# A helical minibinder against cytochrome b-c1 complex subunit 7

The binder covers a largely hydrophobic, mostly helical surface near the N terminus of cytochrome b-c1 complex subunit 7 from the house dust mite Dermatophagoides pteronyssinus.

Target sequence: MVHLTKTLRFINNPGFRKFYYGLQGYNKYGLYYDDFYDYTDPAHLEAVRRLPPDLYDQHTYRVIRASQLEITKQFLPKEQWPSYEEDMDKGRFLTPYLDEVMKEKKEKEEWVNFLSKD

Starting minibinder, 86 residues: SPEDEEHAERAAMAREFQEALVDLNRQLEAAGAMSRETVRMHRERLRIAREFLDAAENPEGREENLEAAIRILLPTFRFFMRILNQ

Predicted complex (target, then binder):
């Protein structure tokens, strides 16, 4: 308990996490954390399939807007940049669905392993 | 000014970040999680980052110096997190 606790506490501190969020800079393009899902991972693809249509459409809009900004070498006006707090809330729109997919995958693997023993 | 206050806040956090990475390098060394060569390399990188942080206190080039420090700190941080998550 003694050797890593202080450093891990610092890294998990909301002040540091907000600082780190600002360094990544993707909010300047109006993107959220979950807009960067791994499209090569079947679990992420399944999670995206489960998204309500309005959340998927909003994601698509943000990606198209960000692409246009990047091409023109512009950022959103600063007052439109998602805050850290907004990203931690609305920006985690895929996470509940991915968690569900991963739980189902783990349960299926456990049943397959159990059945194959005997 | 607002710009001066924003820079000072960013620089102070970057300094705390550098100090945390120095401590983490020592702890990973003590745990045997990295070769002596890797430990020495990151120690030198963190020392150089501190020099940029110190230089960022000078108004001349302060943003460039702070950015230079951050460019060193982020890859070292990501490397250490990869080790901790193994």
């Amino acid at each position: 308990m003694v050797h890593l606790t202080k450093t891990l506490r610092f890294i998990n501190n909301p002040g540091f996490r907000k600082f780190y969020y600002g360094l990544q800079g993707y909010n300047k393009y109006g993107l959220y954390y979950d807009d960067f899902y791994d499209y090569t991972d079947p679990a992420h693809l399944e999670a995206v399939r489960r998204l309500p249509p309005d959340l998927y459409d909003q994601h698509t809009y943000r990606v198209i807007r960000a692409s246009q900004l990047e091409i023109t070498k512009q950022f959103l006006p600063k007052e439109q940049w998602p805050s850290y707090e907004e990203d931690m809330d609305k920006g985690r729109f895929l996470t509940p669905y991915l968690d569900e997919v991963m739980k189902e995958k783990k349960e299926k693997e456990e049943w397959v392993n159990f059945l194959s023993k005997d | 000014s607002p710009e001066d206050e924003e820079h000072a806040e960013r620089a102070a956090m970057a300094r705390e970040f550098q100090e945390a990475l120095v401590d983490l390098n020592r702890q990973l060394e003590a745990a045997g999680a990295m070769s002596r060569e890797t430990v020495r390399m990151h120690r030198e990188r963190l020392r150089i980052a501190r020099e940029f942080l110190d230089a960022a206190e000078n108004p001349e080039g302060r943003e460039e110096n702070l950015e230079a420090a951050i460019r060193i700190l982020l890859p070292t941080f990501r490397f250490f997190m990869r080790i901790l998550n193994q």

Binder helix 1 runs from target H3 and L4 past T7 and F10 to F16 and F19, while helix 3 covers target I11, F16, Y20 and L23. All structures and binding outcomes here come from computation, and none is measured.

Each mutant is made from, and compared with, the best design so far, called the incumbent. Residues belong to the binder unless identified as the target's.

## 1. E6Y

E6Y probably weakens predicted binding, so the starting design stays. Neither side chain makes a steady target contact from this helix 1 position. Elsewhere, F17 shifts from target F10 to target F19, and D23 and Q27 reach target V2, changes that do not clearly explain the result.

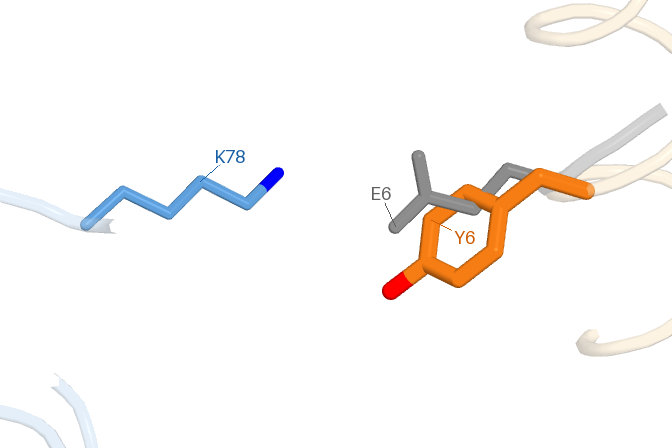
E6Y is shown with target K78, with the old side chain in gray, the new one in orange and the target residue in blue. These views use one predicted model apiece and draw its polar contacts as dashes; the description keeps to bonds found in a majority of the models.

## 2. L84Y

L84Y leaves predicted binding about the same and is not kept. On helix 3, leucine only grazes target L4, whereas the larger tyrosine lies against target M1, L4 and L8. L24 and A31 also gain contacts there, but L74 loses target L23, which may offset the gains.

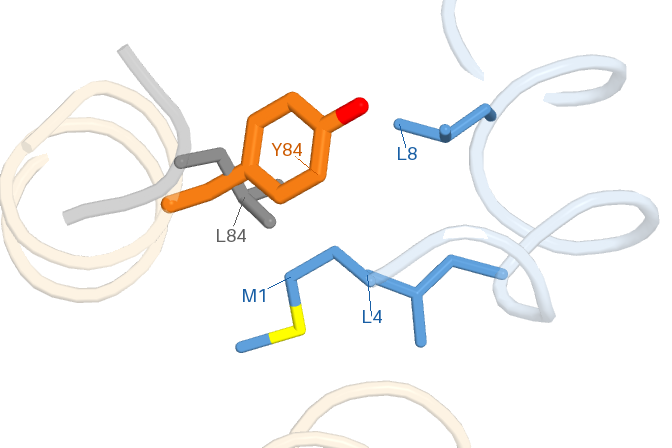
L84Y is shown with target M1, L4 and L8.

## 3. L74K

L74K is predicted to boost binding, and this mutant becomes the incumbent. Lysine preserves leucine's packing from helix 3 against target Y20 and L23, and adds a hydrogen bond to the backbone of target L23. A hydrocarbon stem with a polar tip plausibly suits this end of the hydrophobic patch.

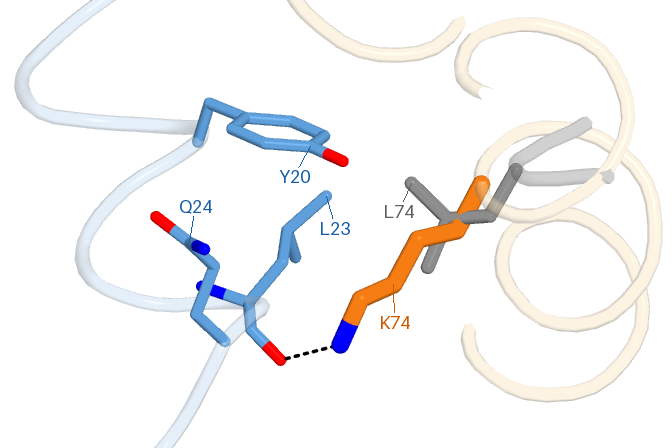
L74K is shown with target Y20, L23 and Q24.

## 4. I70G

With I70G, predicted binding is essentially unchanged, and the incumbent stands. Removing this helix 3 side chain gives up most of its contact with target L23. The K74 hydrogen bond also goes, as does L24's contact with target T7. In possible compensation, R10 and A14 meet target F19, and M13 meets target G15.

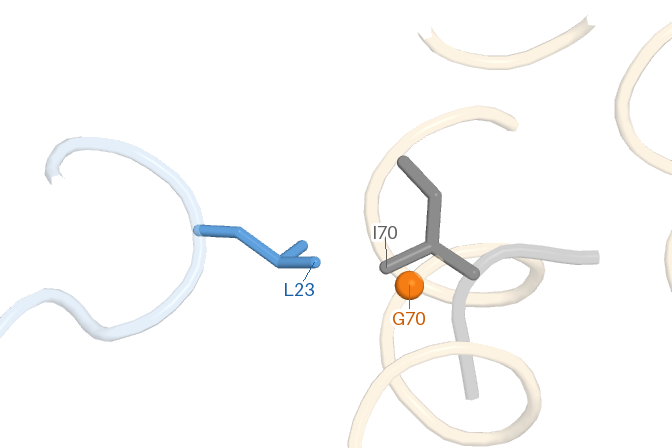
I70G is shown with target L23.

## 5. K74L, P75S and R78D

Together, K74L, P75S and R78D make predicted binding far weaker, and all are dropped. These helix 3 mutations undo the earlier lysine gain, replace a proline with no steady target contact, and reverse a charge beside target Y20. The mutant cannot be placed reliably on the target, and no single mutation can be blamed.

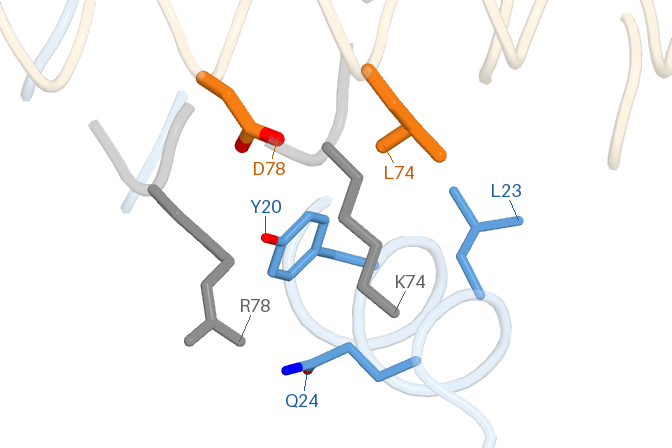
K74L and R78D are shown with target Y20, L23 and Q24.

## 6. E16Q, A20V and R78Q

The combination of E16Q, A20V and R78Q gives stronger predicted binding, and all three join K74 in the incumbent. Positions 16 and 20 on helix 1 still rest against target F10, and position 78 still only brushes target Y20. Q27 gains a hydrogen bond to the backbone of target H3, and L84 settles against target L4. Less charge and more hydrophobic bulk may suit the ring of target F10, but the individual effects are not separated.

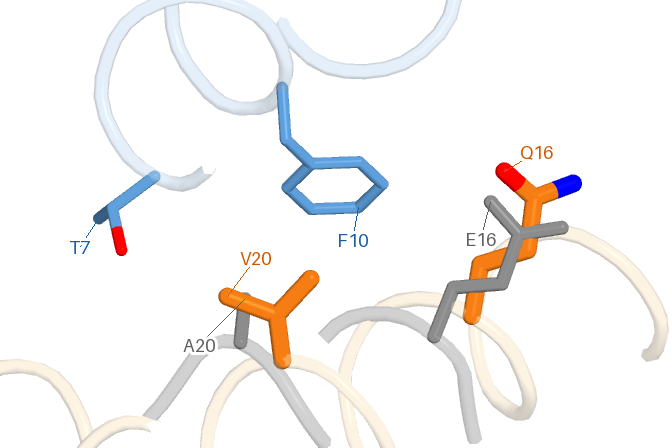
A20V and E16Q are shown with target T7 and F10.

## 7. Q18L

Q18L makes no appreciable difference to predicted binding and is set aside. Neither residue holds a target contact from this helix 1 site, so the added hydrophobic surface apparently has no partner. Target Y20 gains contact with F17 and loses it with K74.

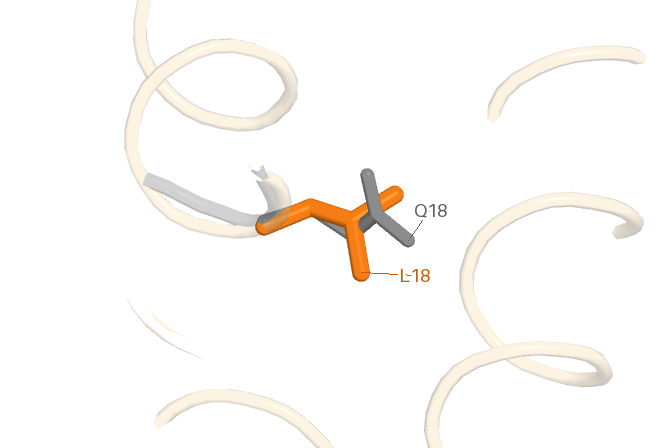
Q18L is shown with no target residue near enough to draw.

## 8. F77L

F77L is predicted to diminish binding sharply, so phenylalanine stays. In the incumbent, its ring extends from helix 3 to target I11 and Y20; with leucine, no dependable bound arrangement emerges. Leucine is also hydrophobic, which suggests that the ring's size or flat shape matters.

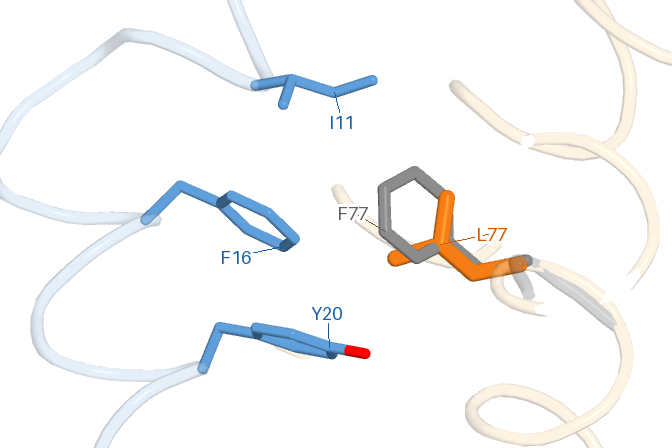
F77L is shown with target I11, F16 and Y20.

## 9. Q78E

Predicted binding holds level with Q78E, and the incumbent keeps glutamine. Glutamate turns a marginal contact with target Y20 into a hydrogen bond, while R10 gains target F19. The cost of stripping water from a carboxylate may cancel the bond's benefit.

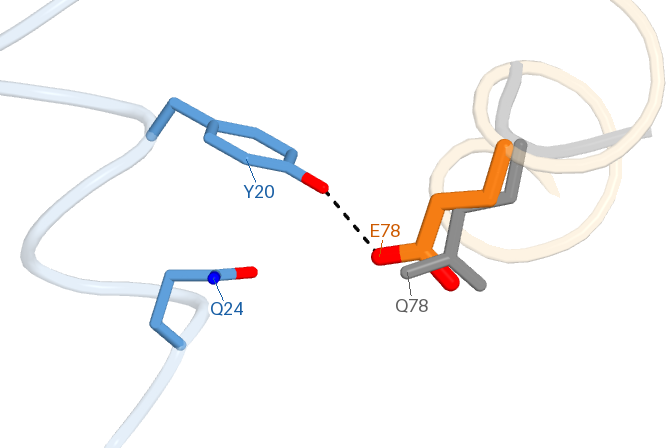
Q78E is shown with target Y20 and Q24.

## 10. P75S

On its own, P75S probably makes predicted binding weaker, and it is not adopted. Neither residue touches the target consistently, yet Q27 loses target V2 and K74 loses target Y20. Proline may shape helix 3 in a way that positions its neighbours.

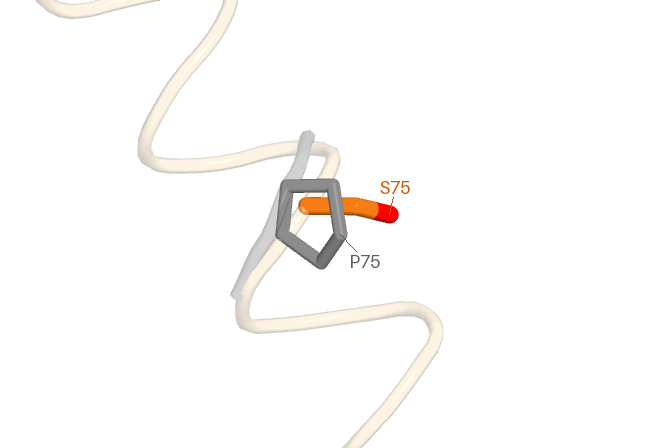
P75S is shown with no target residue close enough to include.

## 11. Q27N, A31M and K74N

For Q27N, A31M and K74N together, predicted binding is far weaker, and the incumbent remains. The asparagines shorten side chains that hydrogen-bond to the backbone at target H3 and L23, while methionine adds bulk near target M1 and V2. Lost reach or crowding could be responsible, but the modelled complex is too uncertain to tell.

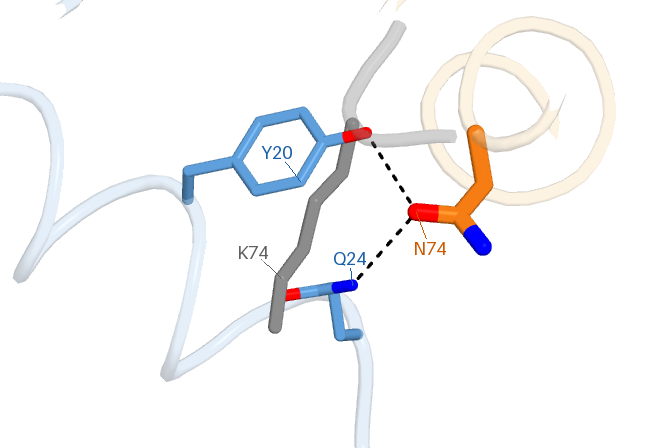
K74N is shown with target Y20 and Q24, with the old binder overlaid on the new pose.

## 12. L24T

L24T has little effect on predicted binding and is not carried forward. Leucine on helix 1 skims target L4 and T7, whereas threonine hydrogen-bonds to target T7. Q27 trades target V2 for target L4, F77 gains target F16, and K74 loses target Y20. Again, a new hydrogen bond comes without a net gain.

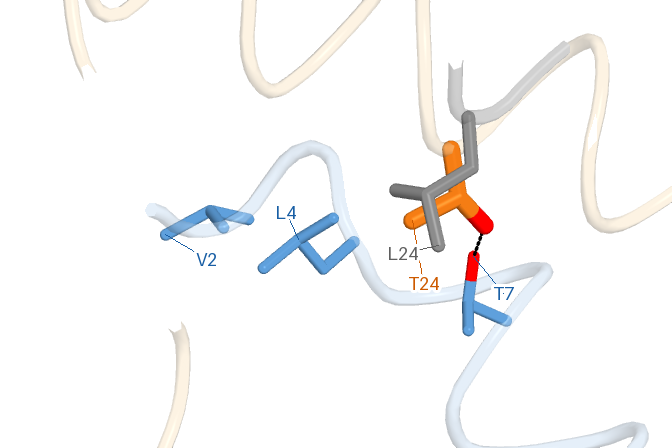
L24T is shown with target V2, L4 and T7.

## 13. F77M

F77M greatly diminishes predicted binding and is discarded. The packing against target I11 and Y20 gives way to a complex with no trustworthy geometry. Flexible methionine, like branched leucine, appears unable to stand in for a rigid aromatic face.

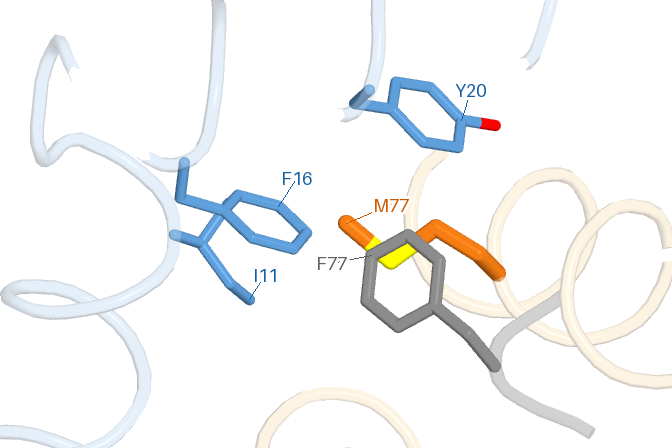
F77M is shown with target I11, F16 and Y20.

## 14. R10A, M13V and F77A

Combining R10A, M13V and F77A leaves predicted binding much weaker, so none is kept. R10 makes only glancing contacts in the incumbent, but M13 spans target F10, G15, F16 and F19. All three side chains shrink, and the binder's placement becomes uncertain. Given the other mutants at position 77, losing the ring could be enough, leaving the other two effects unknown.

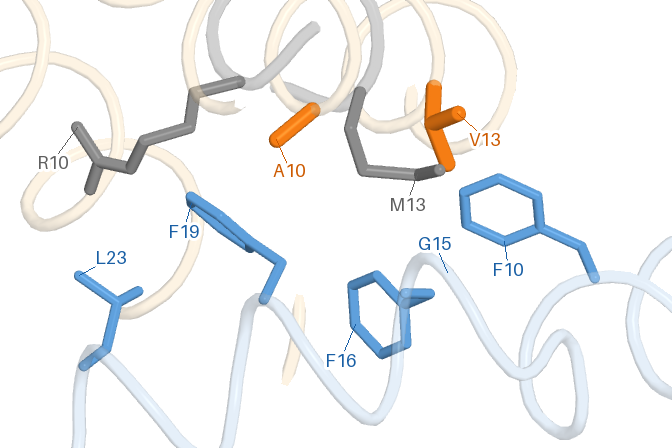
M13V and R10A are shown with target F10, G15, F16, F19 and L23.

## 15. Q27R

With Q27R, predicted binding is about the same, and glutamine stays. Arginine preserves the hydrogen bond to the backbone of target H3, while L28 takes over the contact with target V2 and K74 loses target Y20. Either long polar side chain seems able to serve here.

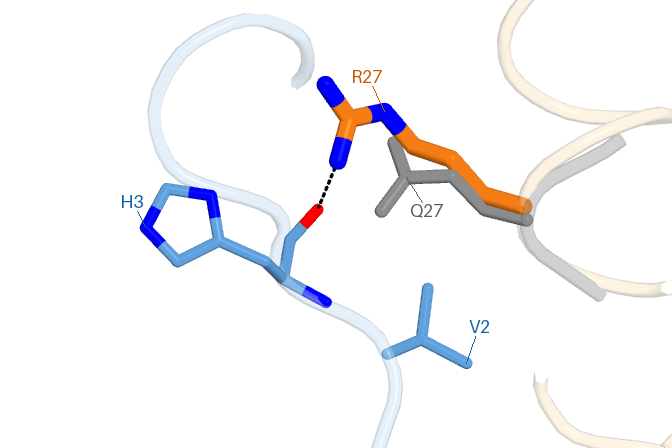
Q27R is shown with target V2 and H3.

## 16. F17V, Q27S and K74W

F17V, Q27S and K74W are jointly predicted to diminish binding severely, and the incumbent is retained. Valine removes a ring that lies against target F10 and F16, serine shortens the reach toward target H3, and tryptophan replaces the amine bonded to target L23. Without a credible bound structure, these possible causes cannot be told apart.

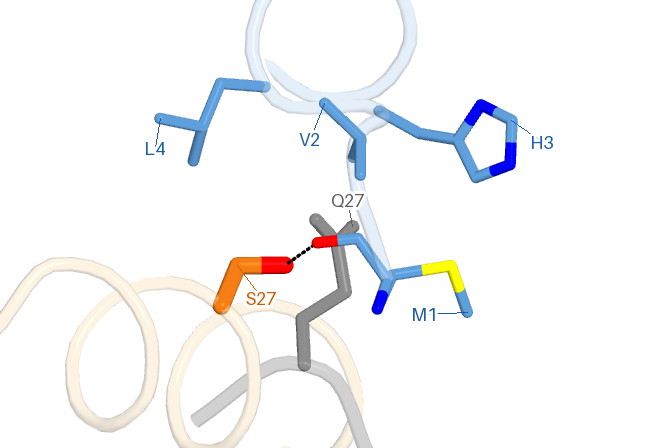
Q27S is shown with target M1, V2, H3 and L4.

## 17. I70G

I70G, now alongside Q16, V20 and Q78, is predicted to boost binding and enters the incumbent. Isoleucine lies against target F19 and L23; glycine scarcely reaches the latter, and R10 gains contact with target F19. Removing bulk may let helix 1 settle more favorably. The same mutation is neutral in mutant 4, where R10 also gains that contact, so the benefit seems to depend on the surrounding sequence in a way the contacts do not fully explain.

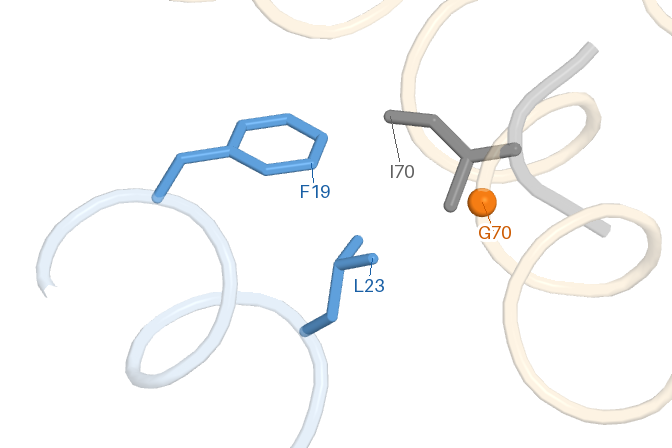
I70G is shown with target F19 and L23.

## 18. A14L

Predicted binding is weaker with A14L, so alanine stays. Both side chains touch target F19 from helix 1, but with leucine, R10 and F17 lose that ring and M13 loses target G15. The larger residue may crowd its neighbours, and new contacts from Q27 and L28 near the target's N terminus apparently do not compensate.

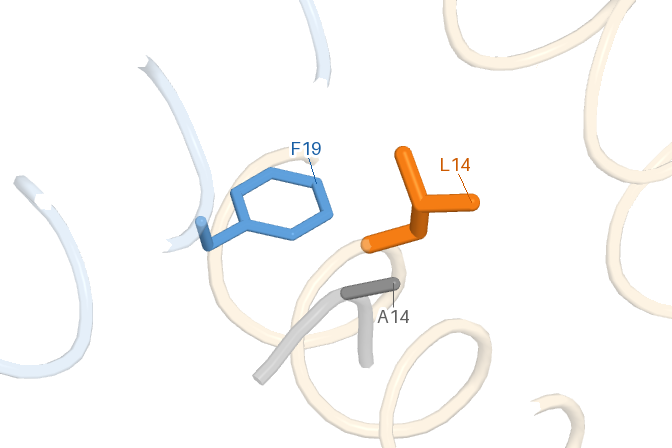
A14L is shown with target F19.

## The resulting design

The best design is mutant 17, carrying E16Q, A20V, I70G, L74K and R78Q. Its predicted binding is far stronger than the starting design's, and its interface is modelled with moderate confidence.

Final sequence: SPEDEEHAERAAMARQFQEVLVDLNRQLEAAGAMSRETVRMHRERLRIAREFLDAAENPEGREENLEAAGRILKPTFQFFMRILNQ

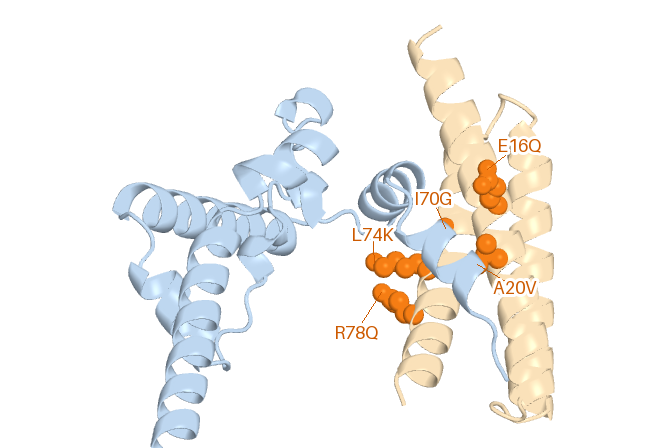
The whole final complex is shown with the target in pale blue, the binder in pale orange and side chains that differ from the start as orange spheres.

## What this target wants

The predictions favor a hydrophobic core with an aromatic ring at position 77, against target I11 and Y20. M13 and F17 cover target F10, F16 and F19, although neither is tested alone. Neutral Q16 and hydrophobic V20 adjoin target F10 and are favored as a set with Q78.

At the ends of the patch, the predictions favor long side chains with polar tips: lysine at 74 against target Y20 and L23, and glutamine or arginine at 27 for the backbone of target H3. The final model retains K74's packing without its hydrogen bond, so that bond may be dispensable. L24 and L84 cover target T7, V2 and L4, and each tolerates the one substitution tried.

Near target F19 and L23, small residues fare best in the predictions: alanine at 14 and, in this background, glycine at 70. The changes to avoid are aliphatic replacements for F77, added bulk at 14 and probably the loss of P75. Extra contacts or hydrogen bonds at the periphery do not by themselves ensure stronger predicted binding.